# Design review of a nanobody against a Marinigracilibium pacificum cupin

The target was a cupin from Marinigracilibium pacificum, possibly a single domain of the protein.

Target sequence: MHRNDKYSEMSKGTVLILDKIVEYTSSAVNKKTIIKKNTGNITAISFDRGEELTQNSLPFDTFIQVMDGKTEVTIDKKSSKLLKGEAIIIPAHSLYTIKASDERCKIIAIIIKSGYENLSLN

Starting nanobody: QVQLQESGGGLVQAGGSLRLSCAASGISISSFSLAWYRQTPGKQRERIAIIFRSGDTWYVDSVKGRFTISRDDAKNTMYLQMNSLIPEDTAVYYCNLRRNLLFGEDDFWGRGTQVTVSS

This is the structural model for those sequences.
């Protein structure tokens, strides 16, 4: 795994196969940045069985979609199980955990940040 | 400076029990997933037990029902209770603190403690 690659954006204009962007690694979480801008991020993440990711409250909504396997997402102590193809929006200011317990999983995480939003088109 | 110190290893007869401890200093364990790994000579290090922040646990099949992982966040210590030990459990045991964040990760390891199970 090349740590430098996980913070660099992926090449534009090339077809991506979403569940092939990151690979599983034994006893690890892997991450690959797809898009990284001041206004938002798209990240692919893989979890081996027994891995979890916990995030302190962010001032941004986070969209999570499962690309492979299954996961449990806990938002402020309420848990939801997500299967391949399912998604959840984690509200801004929530504490959350994404856990792979008995099956590994891959997700896409998308954050839209407030700030330098362009004026509306017109 | 983060340090993890395992203790409680040693020589034990098959069928016996040991309790491993891992004391952390320089960081609070409360925000981490905690795990025990073991390694025998010539083999890759194997994760055998996890206790998540929630308190949920996971075990590899070869130790399930015999080993129990626990955490005491107030004492900044985690434990592995090892019962019904067999010679195949002989290994160096390592404690591990892992915290995965959306942007970043932390991964800390102990120095290891030897467990030897004699027949």
């Amino acid at each position: 795994m090349h740590r430098n690659d996980k913070y660099s954006e992926m090449s534009k204009g090339t077809v991506l196969i979403l569940d092939k962007i990151v690979e599983y690694t034994s006893s690890a979480v892997n991450k690959k940045t797809i898009i990284k801008k001041n206004t938002g991020n798209i990240t692919a993440i893989s979890f081996d069985r027994g891995e979890e990711l916990t995030q302190n409250s962010l001032p941004f909504d986070t969209f999570i979609q499962v690309m492979d396997g299954k996961t449990e997402v806990t938002i402020d102590k309420k848990s939801s199980k997500l299967l391949k193809g399912e998604a959840i929006i984690i509200p801004a200011h929530s504490l959350y955990t994404i856990k792979a317990s008995d099956e590994r999983c891959k997700i896409i995480a998308i954050i839209i940040k407030s700030g330098y939003e362009n004026l509306s088109l017109n | 400076q983060v340090q993890l110190q395992e203790s409680g290893g040693g020589l034990v007869q098959a069928g016996g029990s040991l309790r491993l401890s891992c004391a952390a200093s320089g960081i609070s364990i409360s925000s981490f997933s905690l795990a025990w790994y073991r390694q025998t000579p010539g083999k890759q290090r194997e994760r055998i037990a996890i206790i998540f922040r929630s308190g949920d646990t996971w075990y590899v099949d070869s130790v399930k029902g015999r080993f129990t992982i626990s955490r005491d966040d107030a004492k900044n210590t985690m434990y592995l209770q090892m019962n019904s030990l067999i010679p195949e459990d002989t290994a160096v045991y390592y404690c591990n603190l892992r915290r995965n964040l959306l942007f970043g990760e932390d991964d800390f390891w102990g120095r290891g403690t030897q467990v030897t199970v004699s027949s």

The site lay mostly on β-strands, around target residues G50 to Q55. It combined acidic E51 and E52, basic K31 and K99, and hydrophobic V29, L53 and I111, with S27 in a loop. The structures and binding effects described here came from computational prediction and are presumably fair estimates, but none was measured.

1. The first mutant carried L102S in CDR3, where the leucine rested against target I111 and its backbone hydrogen-bonded to target K31 and Q55. Predicted affinity following this edit turned out far lower than the starting design's. The mutant could not be placed reliably on the target, possibly because small, polar serine gave up a needed hydrophobic contact. The starting design remained the running best.

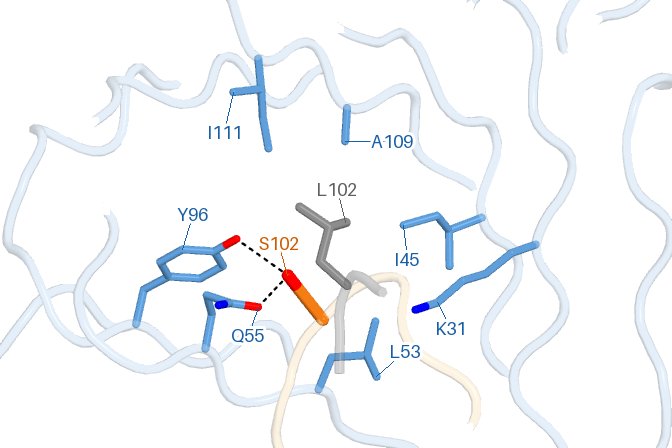
L102S is shown with the old side chain gray, the new one orange, and target residues including K31, Q55 and I111 blue. Only one of the repeated predictions is pictured each time, with dashes for its possible hydrogen bonds; the description keeps to bonds found in a majority of the models.

2. R53T changed a CDR2 arginine that touched and hydrogen-bonded to target T54, while its backbone bonded to target E52. Introduced into this binder, the edit was a predicted improvement for binding and was carried forward. Threonine kept the backbone bond and traded the T54 contacts for packing and another hydrogen bond with E52. Its short, hydroxyl-bearing side chain probably suited that nearby carboxylate.

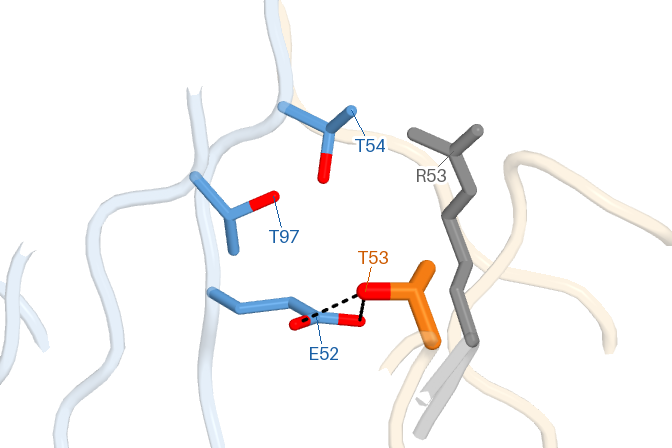
R53T is shown beside target E52, T54 and T97.

3. S33D replaced a CDR1 serine lying against target E52. For this mutant, the modelled interface bound far worse, and serine was retained. No dependable binding geometry emerged, but repulsion between the new aspartate and target E52 was a likely cause.

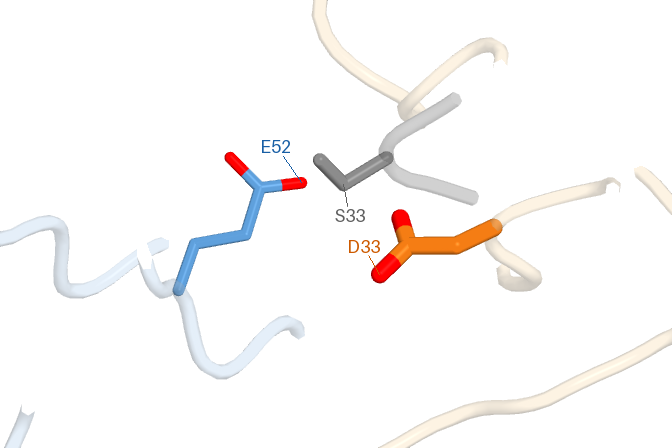
S33D is shown next to target E52.

4. L102V altered the CDR3 leucine that contacted target I111 and made backbone hydrogen bonds to target K31 and Q55. The mutant's predicted affinity was lower than that of the running best, so leucine stayed. Valine kept only the bond to Q55, and binder S33 lost its contact with target E52. Although hydrophobic, valine was probably too short to fill the same space.

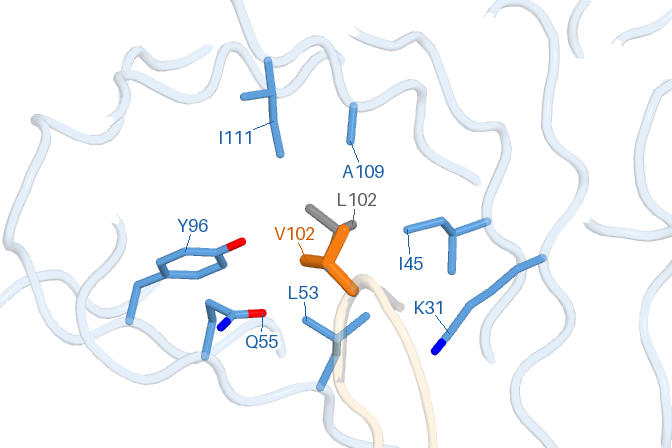
L102V is shown among target residues including K31, L53, Q55 and I111.

5. N100Q lengthened a CDR3 asparagine that sat against target V29 and L53 and hydrogen-bonded to target E51 and the backbones of E52 and T54. Computed binding deteriorated after the edit, which was dropped. The mutant's placement was too uncertain to assign contacts. The extra methylene may have pushed the amide out of a closely fitted position.

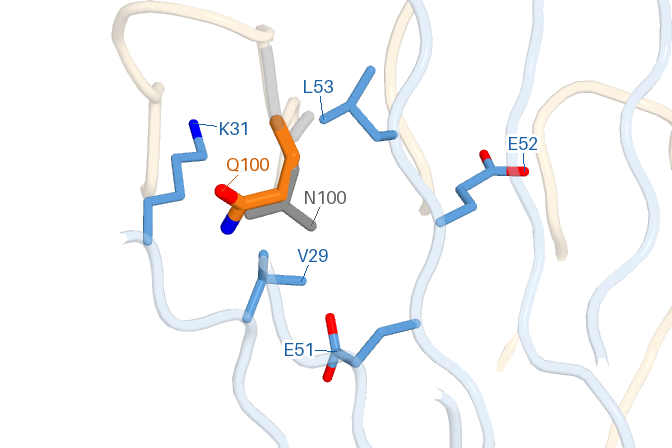
N100Q is shown with target V29, K31, E51, E52 and L53.

6. R98Y replaced a CDR3 arginine that formed a salt bridge with target E51 and a hydrogen bond to the backbone of target S27. Introducing it brought a large decline in predicted binding, and arginine stayed. The prediction gave no trustworthy complex. Tyrosine lacked the positive charge, and its rigid ring presumably could not reproduce arginine's polar contacts.

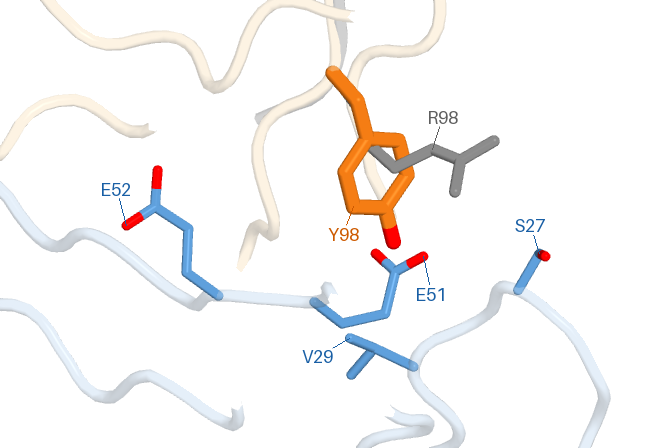
R98Y is overlaid on the earlier design's pose, near target S27, V29, E51 and E52.

7. L102K put lysine in place of the CDR3 leucine that met target I111 and bonded through its backbone to target K31 and Q55. Expected affinity turned out far lower, and the edit was discarded. No reliable arrangement was found. Lysine had ample length, but burying its charge against a hydrophobic patch was probably costly.

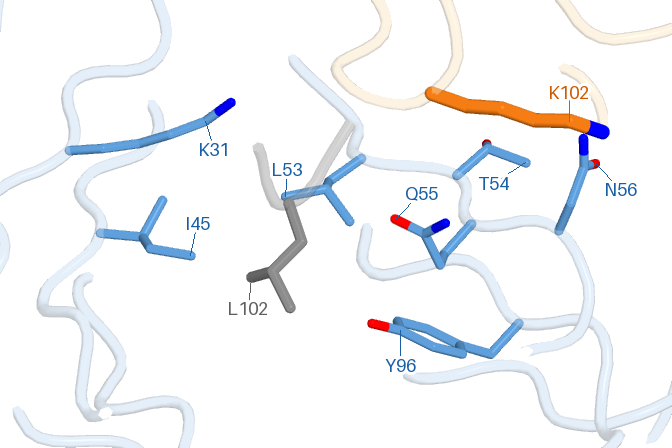
L102K is superimposed on the earlier design's pose, with target residues including K31, I45, L53 and Q55.

8. R98N put a short, neutral amide where the binder's arginine reached target E51 and the backbone of target S27. The edit was a large setback for modelled binding and was not kept. Its contacts could not be established. Hydrogen-bonding ability alone seemed insufficient without arginine's length or charge.

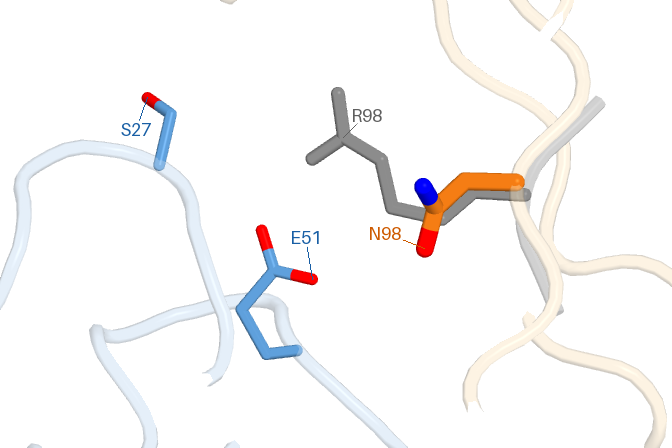
R98N is shown with target S27 and E51.

9. L101Q changed a CDR3 leucine whose only contact was a backbone hydrogen bond to target K31. This mutant's interface was predicted to bind better, and it became the running best. Glutamine kept that bond, while binder N100 lost its hydrogen bond to target E51. These contacts did not explain the gain, though a polar side chain may have suited a position where leucine found nothing to pack against.

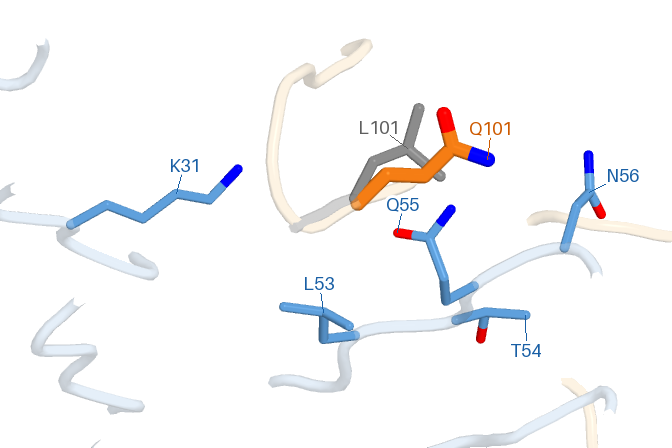
L101Q is shown near target K31, T54, Q55 and N56.

10. T53L replaced the CDR2 threonine that lay against target E52 and hydrogen-bonded to it through both backbone and side chain. Compared with the running best, the mutant had lower computed affinity, so threonine remained. Leucine kept the backbone bond but leaned on target T54, and binder S33 gained a hydrogen bond to target E52. Losing threonine's own side-chain contacts with that glutamate probably outweighed these additions.

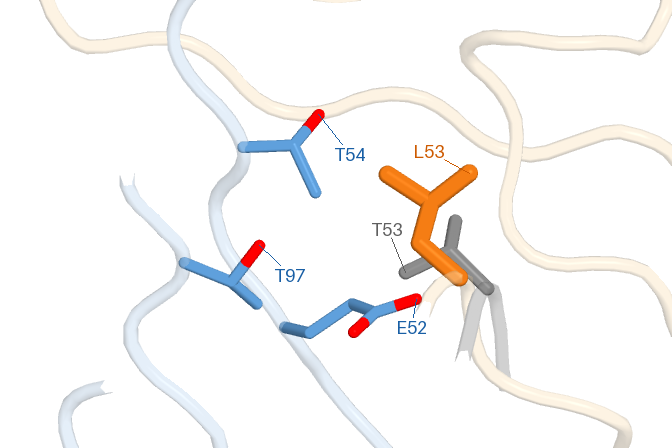
T53L is shown beside target E52, T54 and T97.

11. R98L substituted a hydrophobic residue for the CDR3 arginine linked to target E51 and the S27 backbone. Predicted binding deteriorated sharply, leaving the running best unchanged. How the mutant would sit on the target was unclear. Leucine's side chain could supply neither a salt bridge nor a hydrogen bond, which likely accounted for the loss.

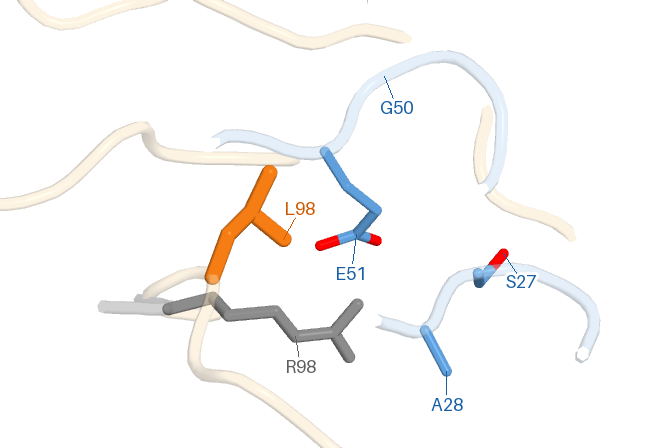
R98L is laid onto the earlier design's pose, beside target S27, A28, G50 and E51.

12. F52L changed a CDR2 phenylalanine in contact with target G50, E52, K99 and S101. Introducing it gave an improvement in predicted binding, and it was carried forward. Leucine kept all those contacts except S101, and binder S33 gained a hydrogen bond to target E52. Binder framework residue R47 lost its contact with target G50, and binder D56 was no longer near the like charge of target E72. The smaller side chain may have let its neighbors settle more favorably.

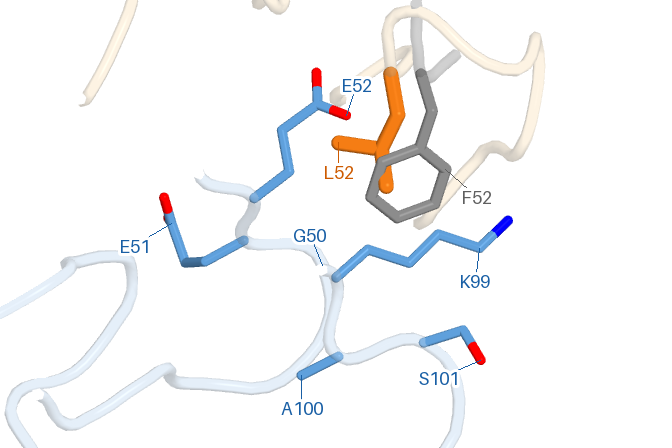
F52L is shown with target residues including G50, E52, K99 and S101.

13. R98K exchanged the CDR3 arginine, still paired with target E51 and bonded to the S27 backbone, for lysine. Predicted affinity turned out about the same, and the running best kept arginine. Lysine made both interactions, suggesting that a long, positively charged side chain mattered more than the guanidinium group itself.

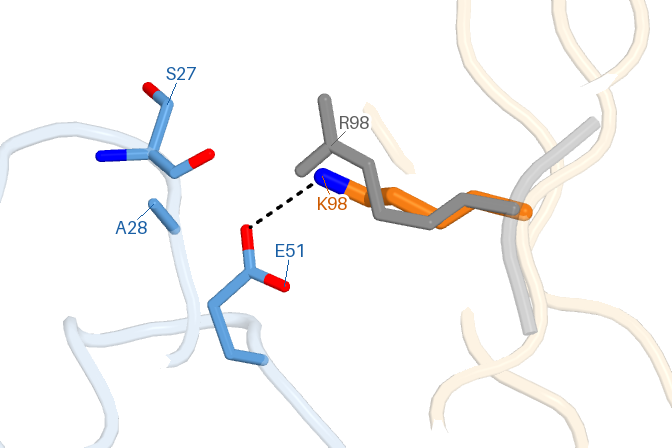
R98K is shown near target S27, A28 and E51.

14. S31L enlarged a CDR1 serine that only grazed target T54. In this binder, the edit was an improvement for computed binding and was kept. Leucine packed against T54, binder W58 gained contacts with target G50 and S101, and binder R99 gained a hydrogen bond to the target T54 backbone. The larger nonpolar side chain probably covered the threonine better, though the gains elsewhere may also have contributed.

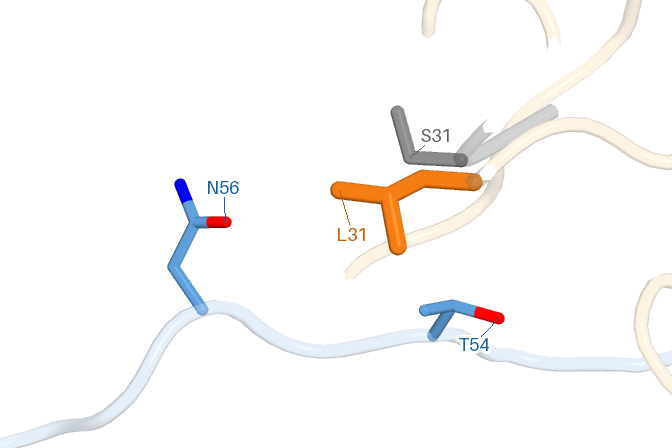
S31L is shown beside target T54 and N56.

15. R98E reversed the charge of the CDR3 arginine, which by then retained only its hydrogen bond to the backbone of target S27. The mutant's interface was predicted to bind far worse, and the edit was rejected. No convincing bound arrangement emerged. Glutamate could not donate that hydrogen bond and was probably repelled by target E51.

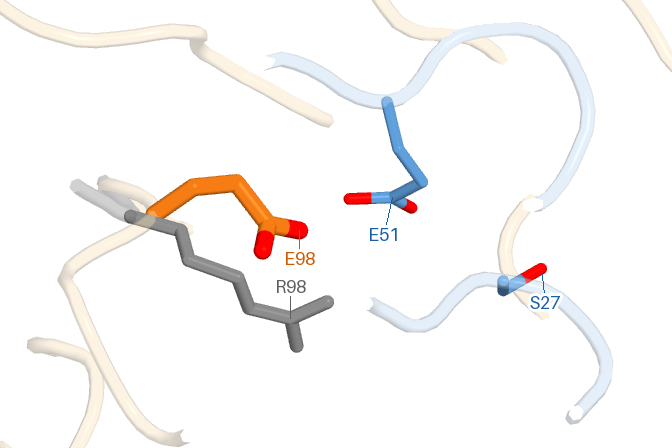
R98E is overlaid on the earlier design's pose, with target S27 and E51.

The best design overall was S31L+F52L+R53T+L101Q. It was predicted to bind far better than the starting nanobody, and its interface was modelled with confidence.

Final nanobody: QVQLQESGGGLVQAGGSLRLSCAASGISISLFSLAWYRQTPGKQRERIAIILTSGDTWYVDSVKGRFTISRDDAKNTMYLQMNSLIPEDTAVYYCNLRRNQLFGEDDFWGRGTQVTVSS

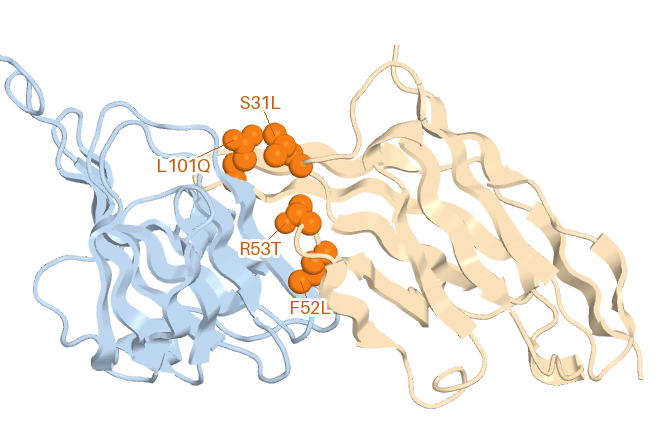
The whole final complex is shown with the target pale blue, the binder pale orange, and side chains that differ from the start as orange spheres.

The predictions favored a binder whose CDR3 ran along target E52 to N56. Binder position 98 needed a long, positive side chain, arginine or lysine, near target S27 and E51. Asparagine was preferred to glutamine at binder position 100, and glutamine to leucine at 101, where it hydrogen-bonded to target Q55 and the N56 backbone in the final complex. Binder position 102 favored leucine, which ended up against target L53 and Q55. Binder F103 contacted target N41 and I111 but was never varied.

In the binder's other loops, the predictions favored leucine at 31 over target T54, leucine at 52 across target G50, E52 and K99, and small hydroxyl side chains at 33 and 53 facing target E52. They argued against acidic residues at binder positions 33 and 98 beside the target's glutamates, uncharged replacements at 98, arginine or leucine at 53, and shorter or charged side chains at 102.